# Reading a basic, aromatic-tipped surface: replacements in a three-dimensional patch on a GIY-YIG domain

The target is a GIY-YIG domain-containing protein from Vibrio, a member of a fold family best known from DNA-cutting nucleases. The binder is a 78-residue helical minibinder. Structures here are computed models, and computation alone judged whether each change strengthened, weakened or preserved binding.

Target sequence: MEFTLKCENMNPFRGLIYEWKVTNGTDEIIGVYVGKASNGISRPLKDYKRNVAKIIAKKPYRKSNPDGFRKVHLALHTAVVNKHSIELTILENVTEGQCINLLEQQYISKAREKHGKLCLNG

Starting binder sequence: QKLLELLDKLKEAGYKHRGQPSVVFKVFVNIMAEIDDPEEDKLVIEVMKLIFKDNPEMLADIEKFAKKVEEEERKAAQ

Computed backbone of the complex, before any changes:
Amino acid sequence: MEFTLKCENMNPFRGLIYEWKVTNGTDEIIGVYVGKASNGISRPLKDYKRNVAKIIAKKPYRKSNPDGFRKVHLALHTAVVNKHSIELTILENVTEGQCINLLEQQYISKAREKHGKLCLNG
Amino acid sequence: QKLLELLDKLKEAGYKHRGQPSVVFKVFVNIMAEIDDPEEDKLVIEVMKLIFKDNPEMLADIEKFAKKVEEEERKAAQ
């Protein structure tokens, strides 16, 4: 899974809120997903890439939950197959005194307001 | 070997773009997303430490990140 990172003035080694954005070949946004990385941007990316690879290989999400792929996993898989543009943006680094869960919910609310049904969160 | 090619790509990005950290971070994040081996993670992170060896604040961030990555990998192996 190839993607473009936007991280101007952001630090991938610190806690952060991120956004996946999938844009088709005519520059139309077709999916947006907001997530968090408490420990910097490493393991969440491996999980997304692994899940997309599982869908391509027709493997289950998990043995105990074989159909558990989320909308974001399906959207990223579709983007890989159709060679759509995948963009990962670091939206904000979490600073001392901020609650990362509250900050994530604020960004999810903004994404739902801006993108409606194209927001893949929940 | 694929890892050696990725490490060379990261070293080259560090050489060319050290003054523009976001460019180096883009290469780093793509490499970390591609590899799925704790020992390979360590090698890539060590290259990042070398690239930013003269930046104490960034080195501290990278070292803290490296410890968190190791902790997450240990929990995932349980």

The site poses a mixed chemical problem. Target F13, beside P12 in a loop, offers an exposed aromatic surface that wants nonpolar company. Around it lie polar N11, N39 and S42, and a strongly basic stretch containing K46, K49 and R50, with R14 nearby. A binder must cover the greasy part without leaving the polar and charged groups unsatisfied. In the starting model, helices 2, 3 and 4 shared this work: F25, F28, M48, M58, I62 and F65 of the binder gathered around target F13, while D36, D41 and D61 faced basic residues. This design was the first baseline.

## F28->L with D36->E

The candidate combining F28->L in helix 2 with D36->E in the following loop was predicted to diminish binding severely. F28 had packed on target F13, and L28 still did. D36 had formed a salt bridge with target R50, whereas E36 made only slight contact with K49. The longer acid may have placed its charge poorly, but leucine also removed an aromatic ring, and the pair cannot be separated. The baseline was unchanged.

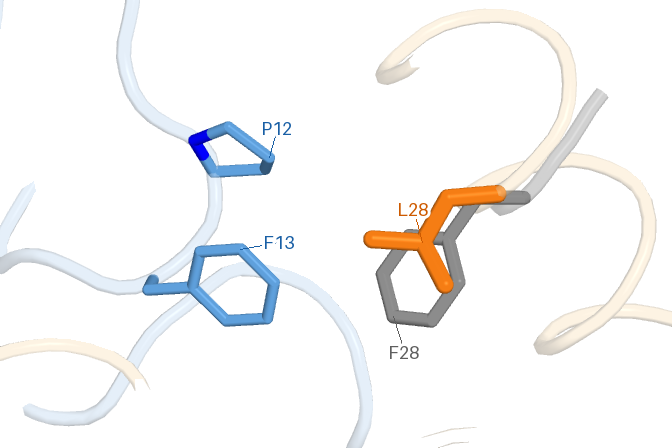
Close-up of F28->L, with the old side chain gray, the new one orange and target residues P12 and F13 blue. Dashes in these pictures mark polar contacts in a single prediction; the discussion ignores those that don't recur across predictions.

## D41->M

Replacing D41->M, in helix 3, was predicted to leave binding about the same as the baseline. D41 had paired its negative charge with target K46; M41 had no steady contact with the target. The backbone hydrogen bonds from M32 and I35 to K46 also disappeared, while D36 gained a salt bridge with K49 and M32 packed on I41 and S42. Those gains may have offset the losses. D41 stayed in the baseline.

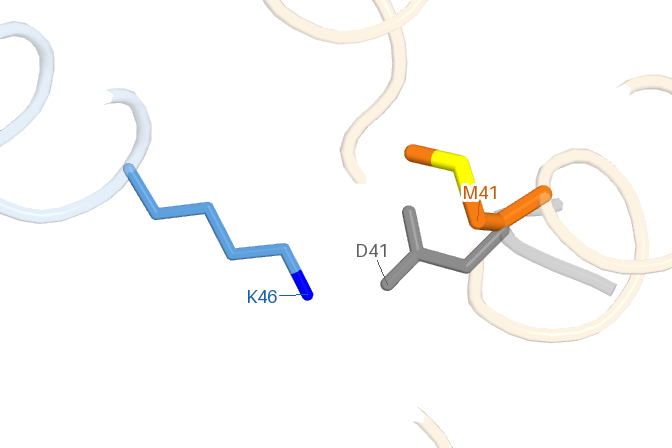
Close-up of D41->M with target residue K46.

## F25->Y with M32->F

This candidate carried two helix 2 replacements, F25->Y and M32->F, and was predicted to hold binding roughly level. Y25 kept the packing of F25 on target P12 and F13. M32 had offered only a backbone hydrogen bond to K46; F32 retained it and added packing on S42 and K46. The extra ring contact brought no predicted benefit, perhaps because phenylalanine cannot satisfy the polar groups there. Neither replacement was carried forward.

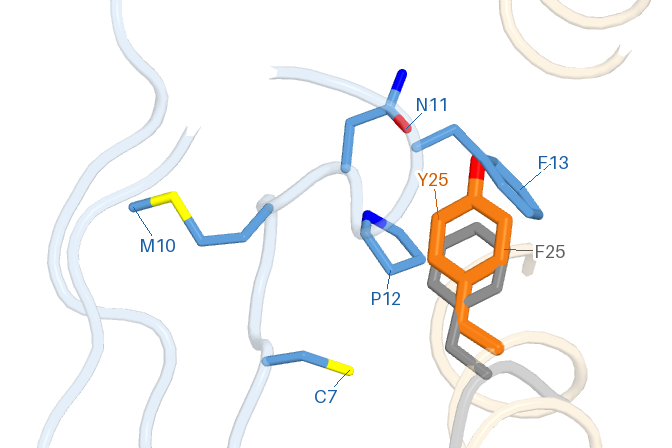
Close-up of F25->Y with target residues C7, M10, N11, P12 and F13.

## F28->Y

On its own, F28->Y was predicted to make little difference to binding. The residue sits in helix 2 against target F13, and Y28 packed there as F28 had, also reaching P12. Elsewhere, F25 moved from F13 toward M10, and F65 lost its packing on G40 and S42. Keeping an aromatic ring at position 28 plausibly preserved what mattered most. The baseline kept F28.

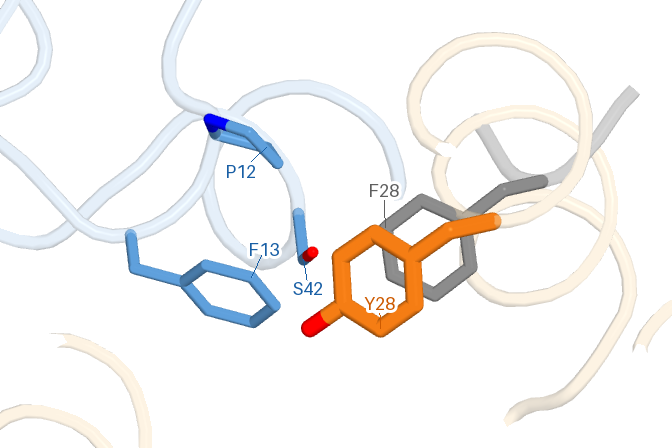
Close-up of F28->Y with target residues P12, F13 and S42.

## F28->A with A76->H

Pairing F28->A in helix 2 with A76->H in helix 4 was predicted to diminish binding severely against the same baseline. F28 had packed on target F13; A28 scarcely reached it. M58 and I62 also lost their packing on F13. At position 76, both the alanine and the histidine made only marginal contact with R43. The small alanine probably left F13 poorly covered, though the histidine's share was not isolated. Both replacements were dropped.

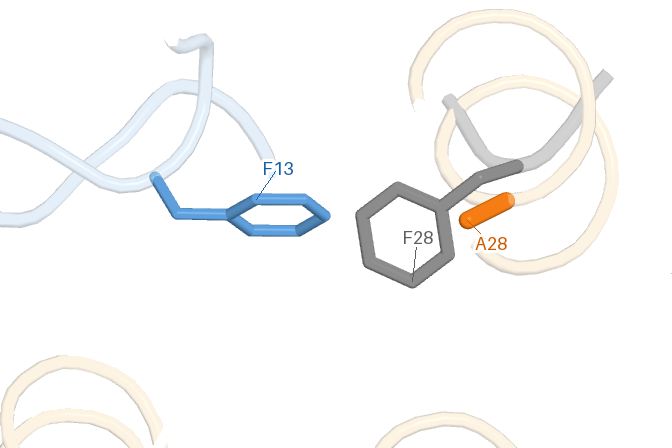
Close-up of F28->A with target residue F13.

## D61->E with I62->L

The helix 4 pair D61->E and I62->L was predicted to diminish binding, by a clear but not extreme margin. D61 had hydrogen-bonded to target N11 while packing on R14 and forming a salt bridge with it. E61 kept both R14 interactions but lost the one with N11. L62 packed on F13, as I62 had. The longer acid may have been unable to serve N11 and R14 together, although the leucine's effect remains unknown. The baseline stood.

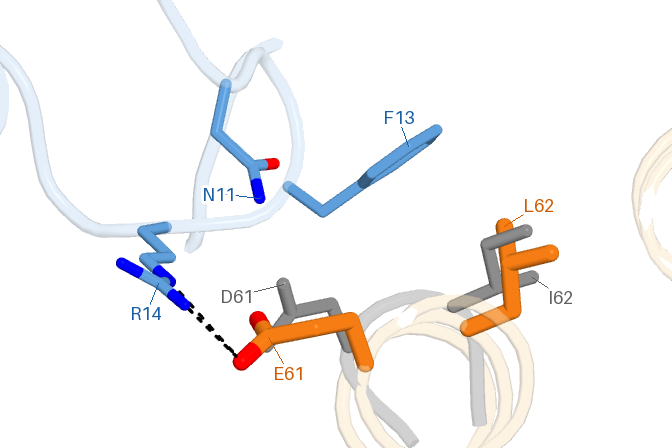
Close-up of D61->E and I62->L with target residues N11, F13 and R14.

## D61->S with F65->A

Replacing D61->S and F65->A together, both in helix 4, was predicted to diminish binding severely. S61 kept the hydrogen bond to target N11 but lost the packing and salt bridge with R14. F65 had covered F13, G40 and S42; A65 touched only F13. F25 and M58 also shifted off F13, toward M10 and N11 respectively. Loss of charge and loss of aromatic surface are both plausible causes, inseparable here. D61 and F65 were retained.

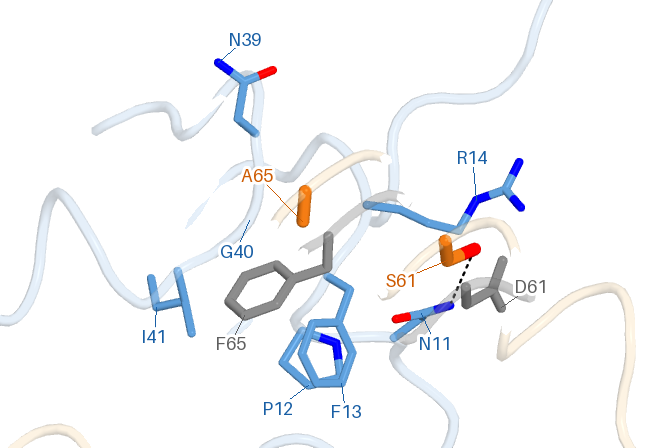
Close-up of F65->A and D61->S with target residues N11, P12, F13, R14, N39, G40 and I41.

## F65->Y

The single helix 4 replacement F65->Y was predicted to leave binding essentially where the baseline had it. F65 had packed on target F13, G40 and S42. Y65 packed on F13 and N39 and hydrogen-bonded to S42, exchanging some nonpolar contact for a polar one. The retained ring probably explains the tolerance. Binder E34 also gained a salt bridge with K49, without a predicted net benefit. F65 remained in place.

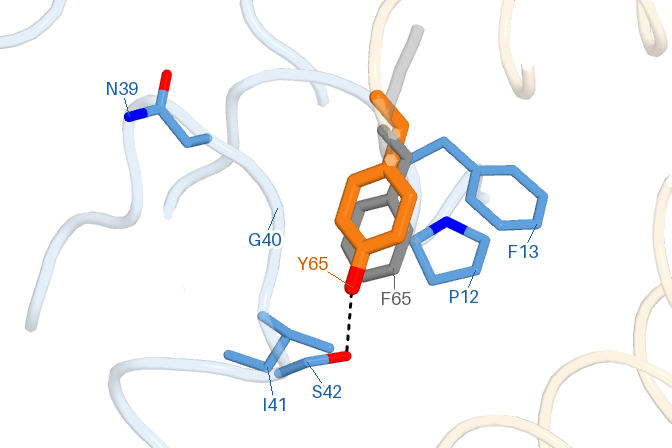
Close-up of F65->Y with target residues P12, F13, N39, G40, I41 and S42.

## D61->P with F65->L

The candidate with D61->P and F65->L, again in helix 4, was predicted to diminish binding severely. The baseline's D61 had contacted target N11 and R14, and its F65 had covered F13, G40 and S42. The model did not settle on a trustworthy arrangement for the new pair, so no replacement contacts can be read. Proline commonly disrupts helices, which may have contributed, but leucine's role was not tested separately. The baseline did not change.

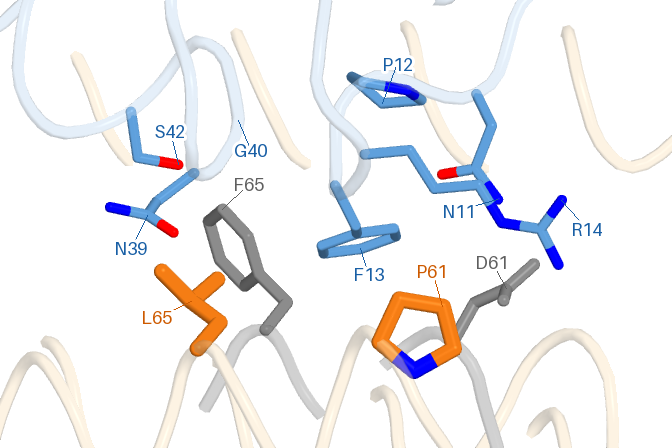
Close-up of F65->L and D61->P with target residues N11, P12, F13, R14, N39, G40 and S42.

## F25->Y with M32->Y

Making F25->Y and M32->Y together in helix 2 was predicted to boost binding over the baseline. Y25 packed on target N11 as well as P12 and F13. Y32 hydrogen-bonded to S42, packed on S42, L45 and K46, and kept the backbone hydrogen bond to K46 that M32 had made. These contacts came despite V29 losing I41 and M58 losing F13.

The earlier F25->Y, M32->F candidate shared Y25 but gained nothing, which suggests that tyrosine's hydroxyl at position 32 mattered. Both replacements were carried forward, so the new baseline had Y25 and Y32.

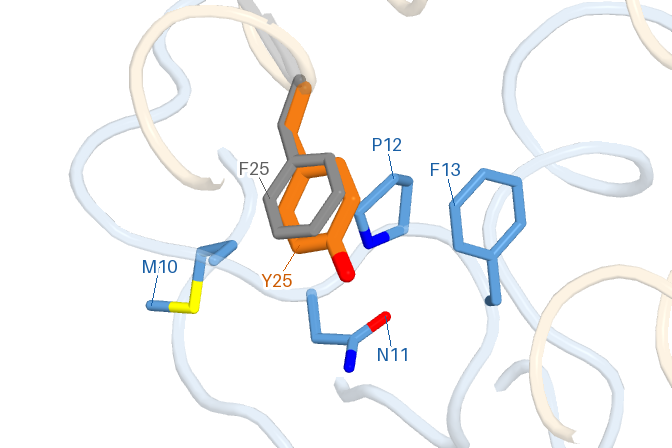
Close-up of F25->Y, the old binder laid onto the new pose, with target residues M10, N11, P12 and F13.

## Y32->F with I35->A

Against this new baseline, Y32->F in helix 2 and I35->A in the adjoining loop were together predicted to diminish binding severely. F32 still packed on target S42 and K46 and kept its backbone hydrogen bond to K46, but lost the hydrogen bond to S42 and the packing on L45. A35 preserved I35's backbone hydrogen bond to K46. The missing hydroxyl is a reasonable suspect, though this pair alone does not prove it. Y32 and I35 stayed.

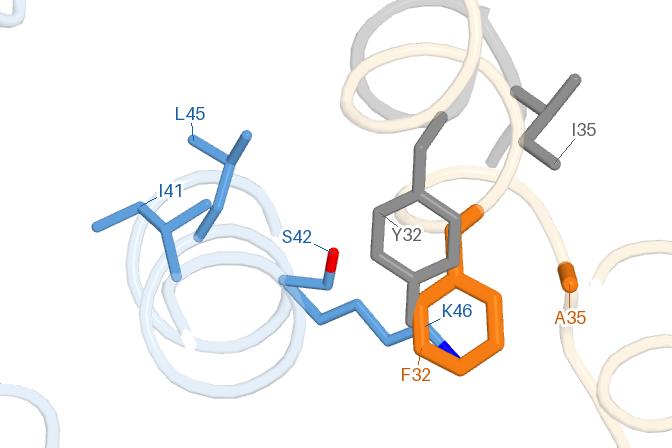
Close-up of Y32->F and I35->A with target residues I41, S42, L45 and K46.

## M48->I

In helix 3, M48->I was predicted to keep binding about even with the baseline. M48 had packed on target F13, and I48 did the same. F28 lost its contact with P12, but this had little predicted consequence. Both side chains are nonpolar and of similar size, which probably made them interchangeable against the aromatic ring. M48 was kept.

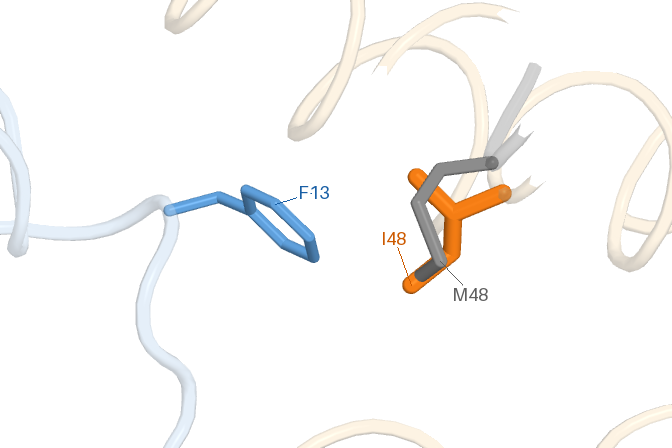
Close-up of M48->I with target residue F13.

## A13->R with Y32->M

Combining A13->R in helix 1 with Y32->M in helix 2 was predicted to diminish binding severely. Neither A13 nor R13 had steady contact with the target. M32 kept the backbone hydrogen bond to K46 but gave up Y32's hydrogen bond to S42 and its packing on S42, L45 and K46. Losing the tyrosine's mixed polar and aromatic contacts probably hurt, but a contribution from R13 cannot be excluded. The baseline retained A13 and Y32.

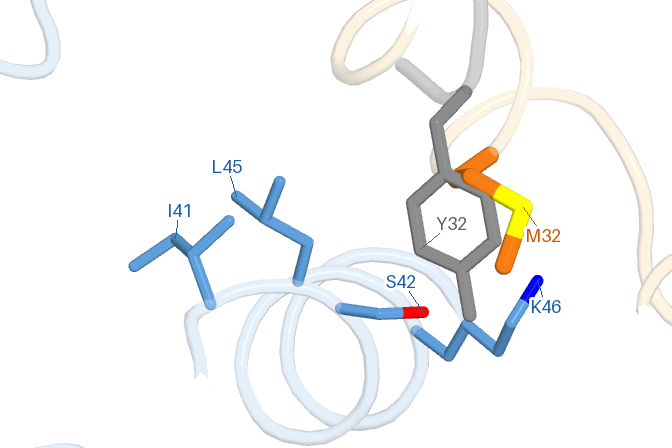
Close-up of Y32->M with target residues I41, S42, L45 and K46.

## A13->V

Alone in helix 1, A13->V was predicted to boost binding relative to the baseline. Like the alanine before it, V13 had no steady contact with the target. Elsewhere, binder A76 gained packing on R50, while E72 came near D47, an unfavorable pairing of like charges. These modest changes do not explain the result. V13 was carried forward, joining Y25 and Y32 in the baseline.

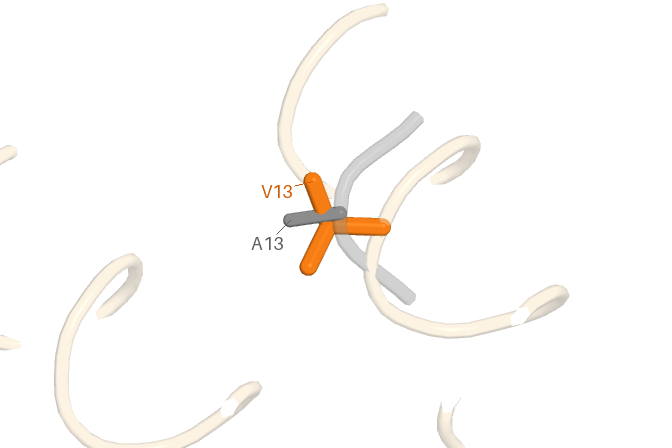
Close-up of A13->V, with no target residue close enough to be drawn.

## N30->L with K68->Y

The candidate with N30->L in helix 2 and K68->Y in helix 4 was predicted to bind about as well as the updated baseline. N30 had made marginal contact with target L5, and L30 had no steady contact. K68 had packed on N39, as did Y68. A76 lost its packing on R50. The broadly preserved contact at N39 fits an unchanged prediction. Neither replacement entered the baseline.

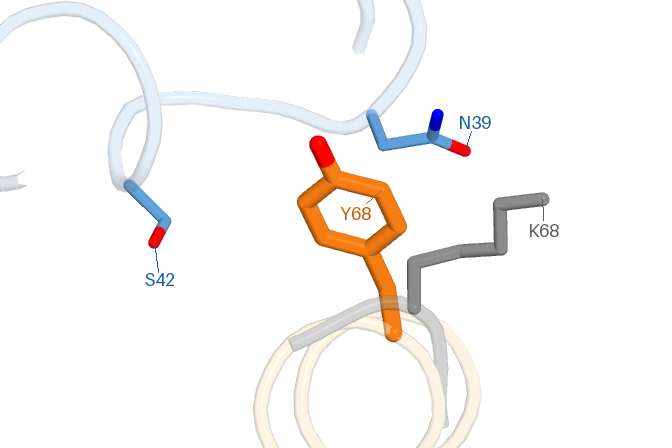
Close-up of K68->Y with target residues N39 and S42.

## F28->Y with A33->V

Two helix 2 replacements, F28->Y and A33->V, were together predicted to diminish binding. Y28 kept F28's packing on target P12 and F13. A33 had packed on L45 and made a backbone hydrogen bond to K49; V33 packed on F3 instead. Nearby, Y32 lost its hydrogen bond to S42 and its packing on L45. Valine's added bulk may have disturbed this close contact, though the combined test leaves some doubt. F28 and A33 were retained.

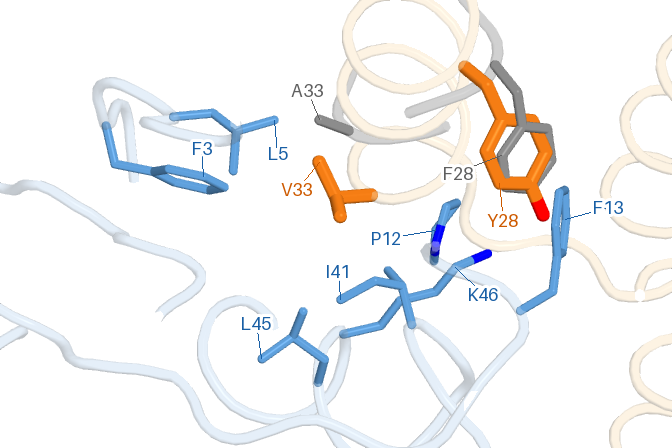
Close-up of A33->V and F28->Y with target residues F3, L5, P12, F13, I41, L45 and K46.

## K68->Y alone

Tested without a partner, K68->Y in helix 4 was predicted to diminish binding severely. Y68 packed on target N39, as K68 had, and also on R43. Yet the whole pose shifted: K26 lost its salt bridge with E8, F28 lost P12, and Y32 lost I41. The local contacts do not explain so large a drop, nor why the same replacement was tolerated alongside N30->L. K68 stayed.

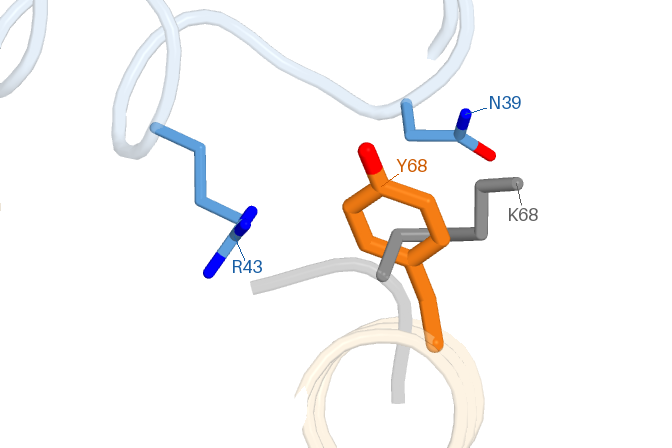
Close-up of K68->Y with target residues N39 and R43.

## I35->V with D41->H

Replacing I35->V in the loop and D41->H in helix 3 was predicted to diminish binding. V35 lost I35's backbone hydrogen bond to target K46, and H41 lost D41's salt bridge with the same lysine. K26 also lost its salt bridge with E8, while Y32 lost packing on I41 and L45. Losing several interactions at once may have been too costly, but no single one can be blamed. The baseline held.

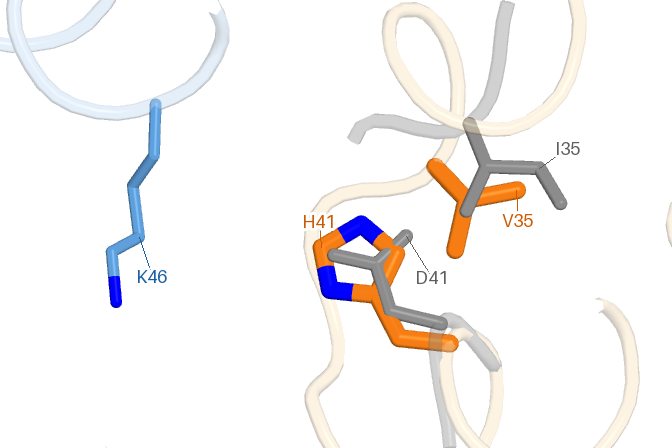
Close-up of D41->H and I35->V with target residue K46.

## I35->A

By itself, I35->A was predicted to preserve binding at about the baseline level. A35 kept the backbone hydrogen bond to target K46 that I35 had made, although D36 lost its salt bridge with K49. Since that bond comes from the backbone, a smaller side chain could plausibly be accommodated. The result also points toward Y32->F as the main source of the loss when the two were combined, though the earlier baseline lacked V13. I35 was kept.

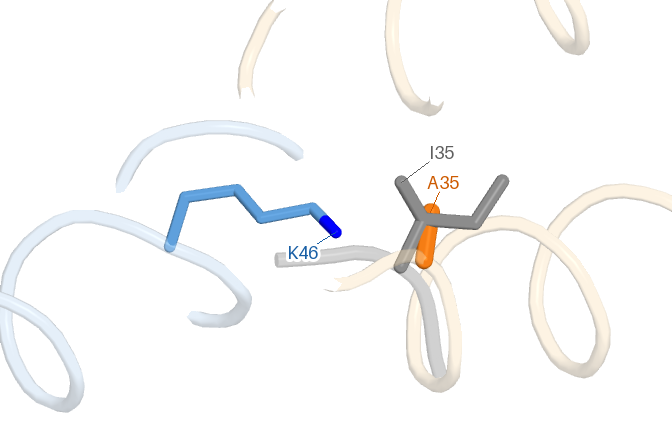
Close-up of I35->A with target residue K46.

## The resulting design

The overall best was the baseline carrying A13->V, F25->Y and M32->Y, predicted to bind far better than the starting design.

Best binder sequence: QKLLELLDKLKEVGYKHRGQPSVVYKVFVNIYAEIDDPEEDKLVIEVMKLIFKDNPEMLADIEKFAKKVEEEERKAAQ

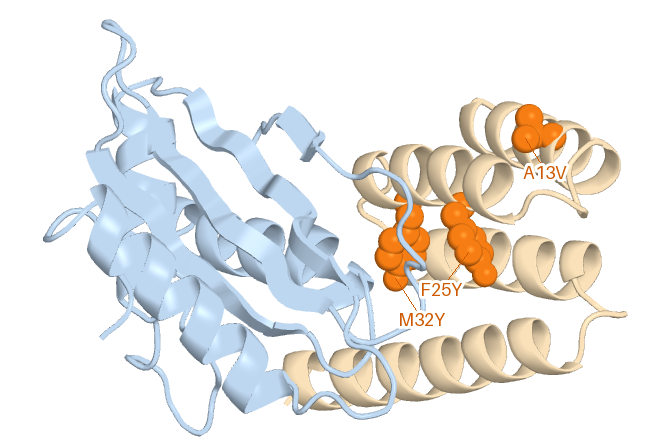
The whole final complex, with the target pale blue, the binder pale orange and the side chains that differ from the start shown as orange spheres.

## What this target wants from a binder

The predictions favor an aromatic cover over target F13 and P12. Binder position 28 accepted phenylalanine or tyrosine, while leucine and alanine appeared only in losing pairs. Position 65 followed the same pattern. Position 25 also suits an aromatic residue, although tyrosine's own benefit was never isolated. At position 48, methionine and isoleucine served equally.

Position 32 gives the clearest lesson: tyrosine can pack against the S42, L45 and K46 region while hydrogen-bonding to S42. Phenylalanine and methionine fared less well in comparisons that, taken together, favor the hydroxyl.

Acidic side chains suit the basic surroundings, but not every salt bridge is essential. Aspartate at 61 is the safest choice opposite N11 and R14, since every pair that replaced it lost ground. D41, by contrast, could become methionine without a predicted penalty in the first baseline. Position 35 tolerated alanine; valine remains doubtful because it was tested only with D41->H.

The predictions advise against shrinking the aromatics around F13, placing proline at 61, or adding bulk at 33, with the caveat that each was tested in a pair. Lysine at 68 is the cautious choice, given tyrosine's inconsistent results. Finally, V13 is worth keeping even though its benefit is unexplained: a position away from the target can still alter predicted binding.